# Fitting a nanobody to a CBS domain-containing protein

A lysine with two leucines for close neighbours gave the binding site its character, placing a positive charge on an otherwise largely nonpolar stretch of helix. The site belonged to the target, a bacterial CBS domain-containing protein, and the binder was a nanobody.

Target sequence: MKVKDVMLEEIPKLSRNDGLLKAVGLFSSFDLDIIPVVDEDNNYIGVVRKRDLIWPFLSFLEEDTERGISVVMDYPSIYLIDDVMEWDYPSVEGEKDIATAIGMMEAESLEAIPVVEEGRLIGILTNSIILNLFFPETPS

Starting nanobody: QVQLVESGGGLVQPRGSLRLSCAASGFISSILLVSWYRQAPGKEREMVSTILIENGRSNYSDSVKGRFTISRDNAKNTVYLHMNSLKPEDTAVYYCNAATKSSEPWGQGTQVTVSS

Co-folded model of the target and the binder:
Amino acid sequence: MKVKDVMLEEIPKLSRNDGLLKAVGLFSSFDLDIIPVVDEDNNYIGVVRKRDLIWPFLSFLEEDTERGISVVMDYPSIYLIDDVMEWDYPSVEGEKDIATAIGMMEAESLEAIPVVEEGRLIGILTNSIILNLFFPETPS
Amino acid sequence: QVQLVESGGGLVQPRGSLRLSCAASGFISSILLVSWYRQAPGKEREMVSTILIENGRSNYSDSVKGRFTISRDNAKNTVYLHMNSLKPEDTAVYYCNAATKSSEPWGQGTQVTVSS
Repeated sequence: MKVKDVMLEEIPKLSRNDGLLKAVGLFSSFDLDIIPVVDEDNNYIGVVRKRDLIWPFLSFLEEDTERGISVVMDYPSIYLIDDVMEWDYPSVEGEKDIATAIGMMEAESLEAIPVVEEGRLIGILTNSIILNLFFPETPS
Repeated sequence: QVQLVESGGGLVQPRGSLRLSCAASGFISSILLVSWYRQAPGKEREMVSTILIENGRSNYSDSVKGRFTISRDNAKNTVYLHMNSLKPEDTAVYYCNAATKSSEPWGQGTQVTVSS
């Protein structure tokens, strides 16, 4: 069983020069913890983790113990994907066996991994997909 | 399929105004967000503004904030970029881009030239 046989193929992607509001909108629309970043030729160059949007955001929160958390700066207009993306995030070739990909994800503590073919993004493999392989749902 | 067509570019004097339009056709219910980008000769393409279709939330790059406004007309399936107080530095080809569940189509681009 190869990674490309089970991966998600219709996935969002980002470019370095995209704004963070685009990433927020994509994360709100897709059930993913990461979104791959690609160049103009669809070459895989890194990822944005959902948490990467939160950490910079926390520095703009003002704590008000009487009113709760208030005032968020215009966060998406200050940062680009290039400012928050992870460049050295692992990927796996679609032709690899799923067991190899699971081993990589475990060794790197990854919940999802981009899938590539000759450096080009073709999909994503997630922990949810892997769990369904081992514990198939029988929704009845 | 979603197709995007930009219009409204042209030659304008400094401190002038233009309104760019990005008209969407096809499977428009799949559009999650629309962004404007621009590219000047010899420069990388840069984000100008984004609008989320669901709730109208929008943002702007620092270089255009306070001068440009992004808006939408759902009845016409069109996103606008209202450009005010234009500067020579705003001279570029402006592109609209949509993100859908399955694709990210681009428009063909429209030239904006601000004379010096």

Nothing was measured at the bench: every structure and outcome was a computed prediction. Residues are numbered sequentially along each chain, without an antibody numbering scheme, and belong to the nanobody unless assigned to the target.

In the starting model, CDR1 lay against target K22, G25, L26, S29 and F30, while CDR2 gathered around target L21. CDR3 reached target K22, S29 and F30, and the framework made polar contacts with target N17, D18, D74 and S77. Each mutant was built from, and compared with, the best design so far, called the working design.

## The helix face under CDR1 and CDR2

For the L52F mutant, the predicted strength of binding shrank sharply. L52 in CDR2 had rested against target L21 and G25, whereas the mutant could not be placed reliably on the target. A glycine leaves a shallow hollow on a helix, and this one may have accommodated leucine but not a larger, rigid ring.

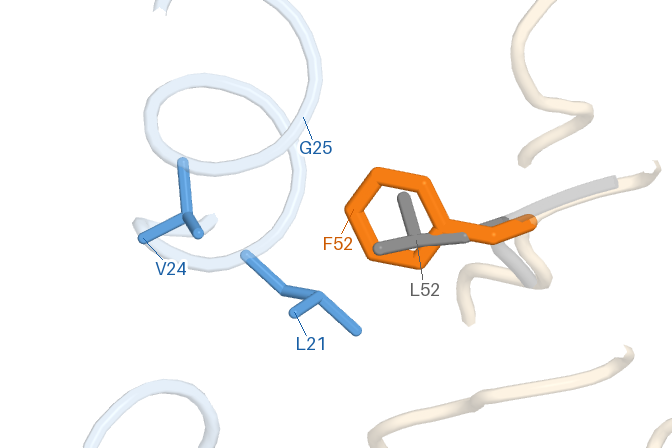
L52F is laid onto the earlier pose near target L21, V24 and G25, with the old side chain gray, the new one orange and target residues blue. These views use one predicted model apiece and draw its polar contacts as dashes; some don't hold up in repeat predictions, and the text doesn't count them.

Taken alone, the L33Y change was expected to make binding far weaker than in the working design. L33 in CDR1 had spanned target K22, G25 and L26, at the middle of the site. With tyrosine, no convincing complex emerged, perhaps because the ring and its hydroxyl needed more room than this position offered.

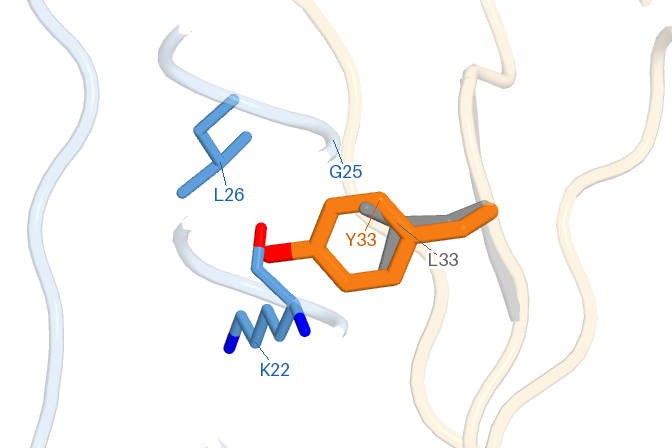
L33Y is laid onto the earlier pose beside target K22, G25 and L26.

Against the target, the L32K mutant performed far worse in prediction than the working design. L32 in CDR1 had leaned on target S29 and F30, and the mutant's position was uncertain. Lysine probably suited the phenylalanine poorly, bringing a charge where a branched hydrocarbon had been.

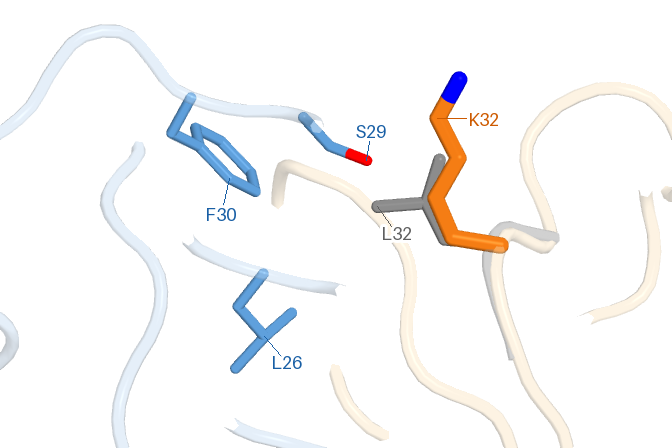
L32K is laid onto the earlier pose beside target L26, S29 and F30.

The computed outcome of L32M for engagement of the target was a large loss. Methionine kept the position nonpolar, yet gave no dependable binding arrangement. This suggested that the contact with target S29 and F30 relied on leucine's shape as well as its hydrophobicity.

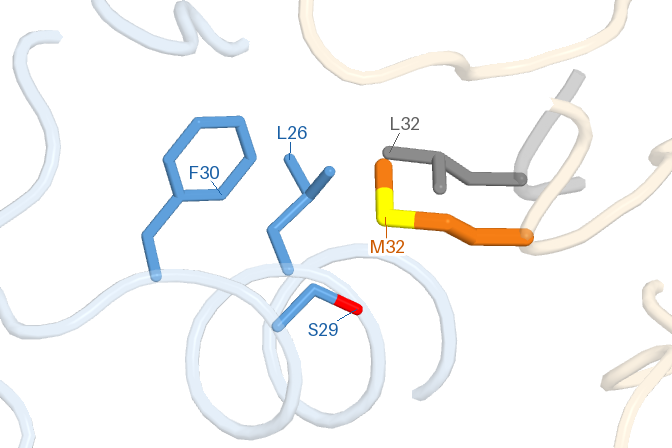
L32M is shown with target L26, S29 and F30.

L32N/A99L pushed predicted binding steeply downward. Asparagine put a short polar group where leucine had met target S29 and F30, while A99L enlarged a CDR3 residue that had only grazed target L26. The complex was too uncertain to interpret. Earlier mutants made L32N the natural suspect, but the two changes were not separated.

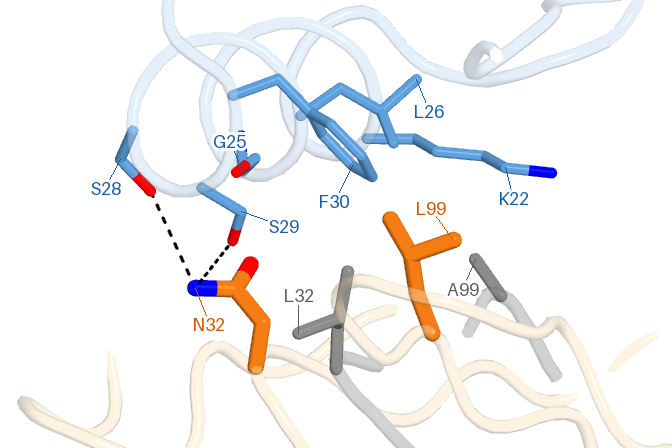
L32N/A99L is shown with target K22, G25, L26, S28, S29 and F30.

For the R57G mutant, the modelled strength of binding persisted at about the same level. R57 in CDR2 had lain against target L21. Glycine merely brushed target L21 and V72, and L52 lost its contact with target G25. The arginine therefore appeared dispensable, although this change was not kept.

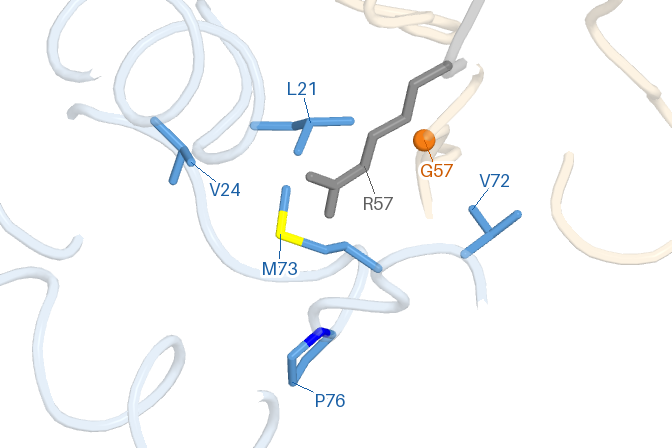
R57G is shown with target L21, V24, V72, M73 and P76.

Taken together, the changes L32K/K101P were expected to loosen binding greatly. K101 in CDR3 had hydrogen-bonded to the backbone of target S29 and, like L32, touched target F30. Proline cannot donate a hydrogen bond and restricts a loop's shape. No reliable complex was found, but L32K alone had already had that effect, so the cost of proline remained unknown.

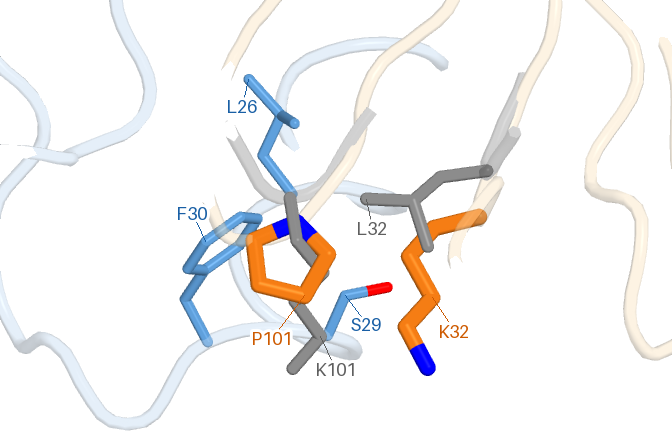
L32K/K101P is shown with target L26, S29 and F30.

## The CDR2 and CDR3 edges

Against the target, the R57S mutant was predicted to perform better than the working design, and it took that role. Serine made only glancing contact with target L21, where arginine had rested more fully. A small polar residue may have suited this edge, but the contacts did not explain the gain, and removing the arginine with R57G had not been enough.

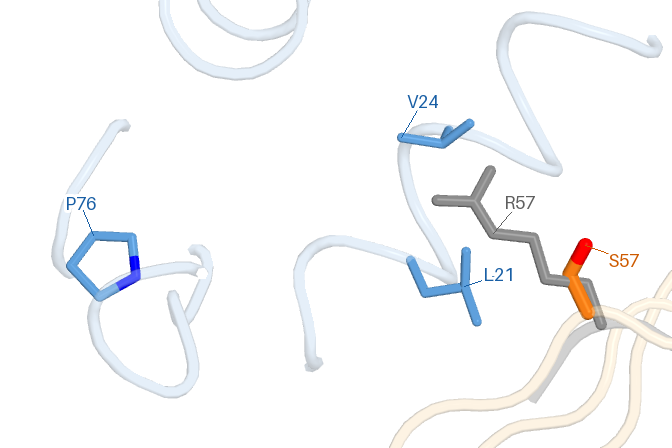
R57S is shown with target L21, V24 and P76.

The predicted outcome of E104Q was an improvement, and the change was carried forward. E104 in CDR3 had formed a salt bridge with target K22. The neutral glutamine instead hydrogen-bonded to the backbone of target K13, while N97 gained a hydrogen bond to target K22. An amide can donate hydrogen bonds as well as accept them, and the two new bonds may have been worth more than the ion pair.

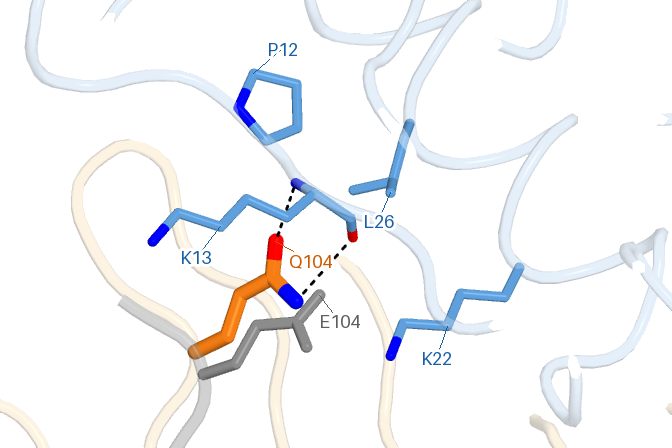
E104Q is shown with target P12, K13, K22 and L26.

S57M moved computed binding essentially nowhere. Methionine settled against target L21 and M73, where serine had scarcely reached target L21. The added nonpolar contact may have been offset by the cost of ordering a flexible side chain, and serine stayed.

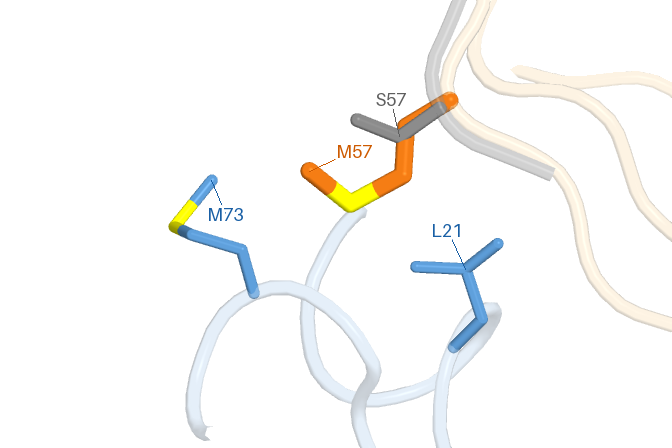
S57M is shown with target L21 and M73.

For the N59D/S102H mutant, the predicted strength of binding grew, and both changes joined the working design. N59 in CDR2 had by then been touching target L21 and S77, and aspartate kept only the first contact. In CDR3, S102 had hardly reached target E10, whereas the longer histidine formed a hydrogen bond with it. That bond was a plausible contributor, but neither change was tried alone.

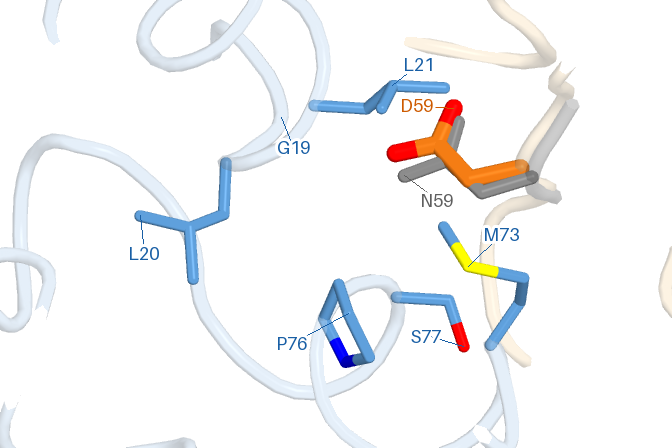
N59D is shown with target G19, L20, L21, M73, P76 and S77.

## Along the target helix, from L21 toward F30

As a pair, T50S/S57T was expected to bind the target far less tightly than the working design. T50 in CDR2, which now lay against target K22, became a serine that only skimmed target L21. T57 brushed target M73 as well as L21. L33 shifted off target G25 and L26 and onto target L21, and L32 lost target F30. Although Q104 gained a hydrogen bond to target K22, the disturbed CDR1 packing probably mattered more. Either change could have caused it.

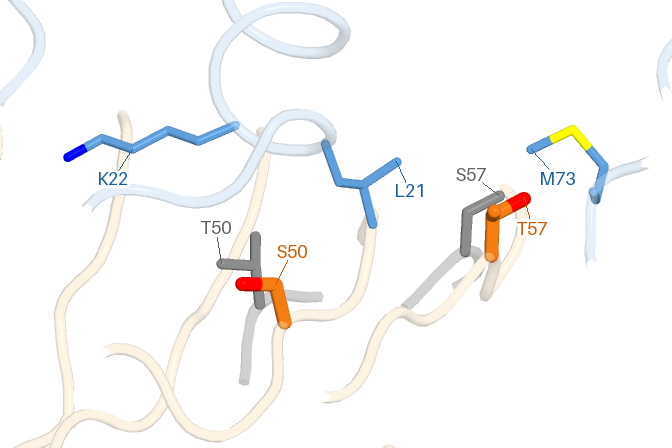
T50S/S57T is shown with target L21, K22 and M73.

In the model, the L32Q mutant performed far worse than the working design. Glutamine stayed against target S29 and hydrogen-bonded to it, but gave up target F30. Neither that bond nor a new contact between D62 and target I78 made up the difference, again suggesting that leucine's fit against the aromatic ring was important.

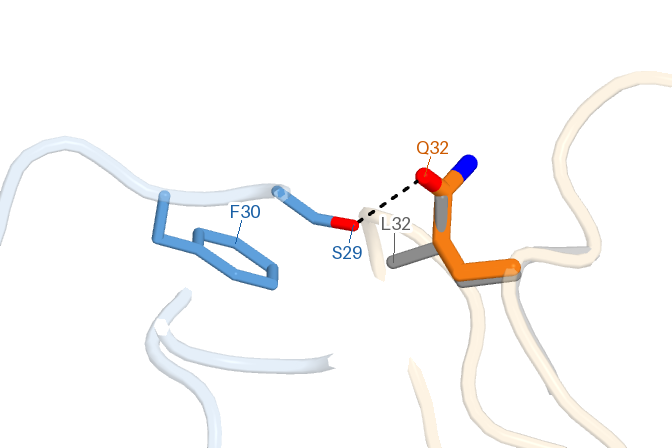
L32Q is shown with target S29 and F30.

The computed outcome of L33R/D59K was a large loss, with no trustworthy placement of the nanobody. L33 had covered target K22, G25 and L26, and D59 had touched target L21. Two long, positive side chains may have disrupted this packing and been repelled by target K22, though their separate effects were unknown.

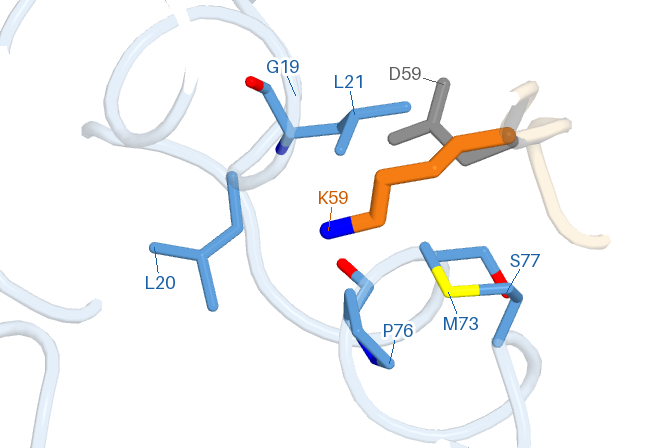
D59K is laid onto the earlier pose near target G19, L20, L21, M73, P76 and S77.

Basically, S57M/K101M left predicted binding where it was. M57 made fuller contact with target L21 than serine had, and M101 exchanged lysine's hydrogen bond to the backbone of target S29 for packing against target F30. The polar and nonpolar contacts may have been of similar value, and neither change was kept.

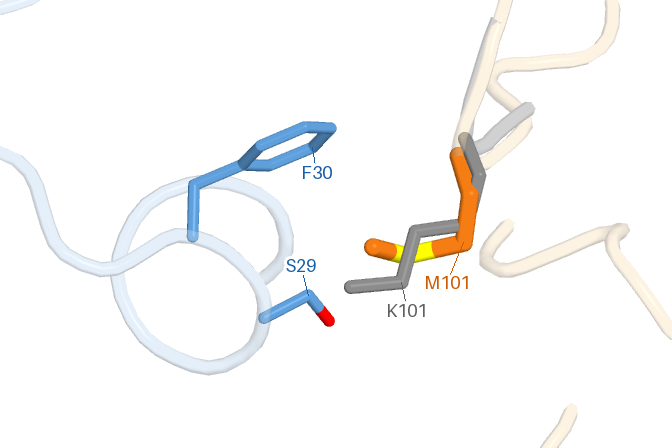
K101M is shown with target S29 and F30.

For the L32Q/D59E mutant, the modelled strength of binding shrank. Q32 again bonded to target S29 and lost target F30. Whereas D59 had only rested on target L21, the longer E59 also touched target G19 and hydrogen-bonded to the backbone of target L21 and K22. Free backbone NH groups at the start of a helix suit a carboxylate. Because the loss was smaller than with L32Q alone, D59E may have partly compensated.

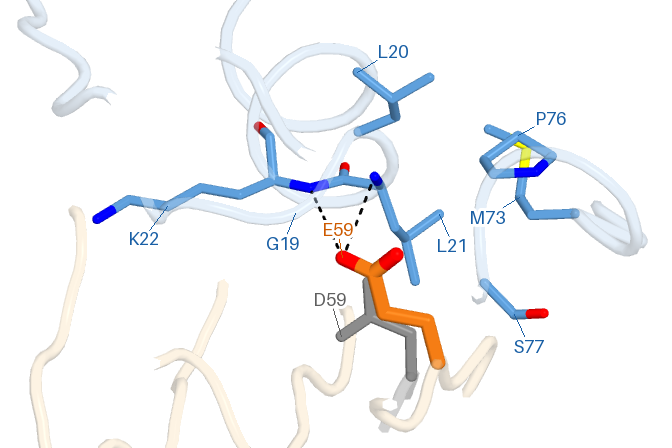
D59E is shown with target G19, L20, L21, K22, M73, P76 and S77.

Taken together, the changes S35T/T50I were expected to weaken binding. T35 in CDR1 grazed target K22 just as serine had, and I50 added target L21 to threonine's contact with target K22. Elsewhere, E44 gained a hydrogen bond to target N17, D59 met target S77, and H102 pressed against target E10. These added contacts did not explain the loss, which could not be assigned to either change.

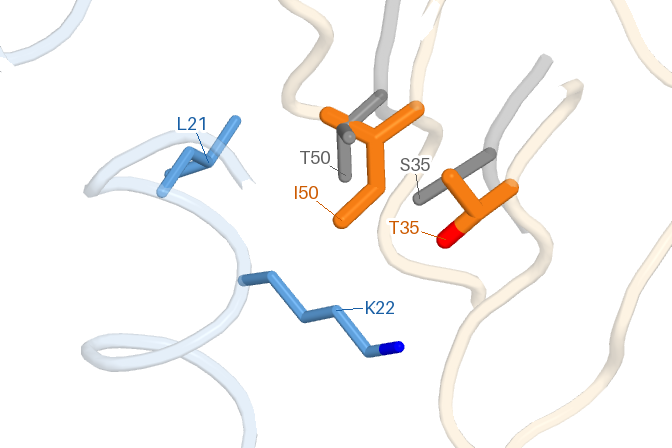
S35T/T50I is shown with target L21 and K22.

## The interface as a whole

The best design overall carried R57S/N59D/S102H/E104Q. It was predicted to bind far better than the starting nanobody, although confidence in its modelled interface was only moderate.

Final nanobody: QVQLVESGGGLVQPRGSLRLSCAASGFISSILLVSWYRQAPGKEREMVSTILIENGSSDYSDSVKGRFTISRDNAKNTVYLHMNSLKPEDTAVYYCNAATKHSQPWGQGTQVTVSS

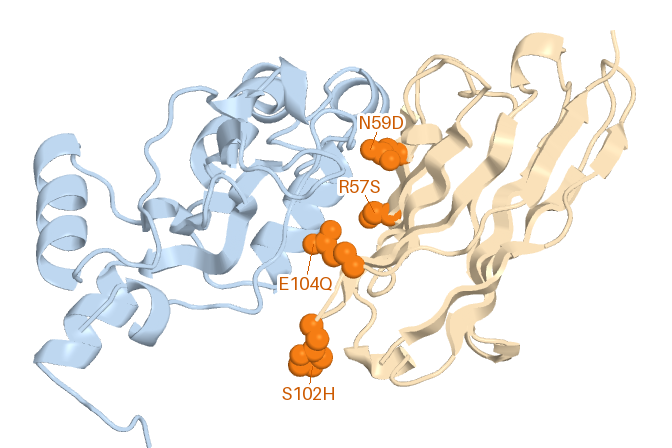
The whole final complex is shown with the target pale blue, the nanobody pale orange and the side chains that differ from the start as orange spheres.

The predictions favored three leucines along the target helix: L32 against target S29 and F30, L33 across target K22, G25 and L26, and L52 against target L21 and G25. Every mutant that replaced one of them fared worse, whether the replacement was aromatic, charged, polar or methionine.

Around this core, they favored hydrogen-bonding partners. Y37 and N97 bonded to target K22, neutral Q104 to the backbone of target K13, and H102, introduced together with D59, to target E10. Framework residues Y37, R45, Y60 and K65 added bonds to target D18, N17 and S77. Position 57 did better with serine than with arginine or glycine and accepted methionine equally well, and position 101 tolerated methionine alongside S57M.

The predictions argued against disturbing the leucines, against adding positive charges at positions 33 and 59 together, and, less certainly, against replacing T50, which was changed only in pairs. They favored a binder that kept its close aliphatic fit on the helix and made its gains through polar side chains at the edges.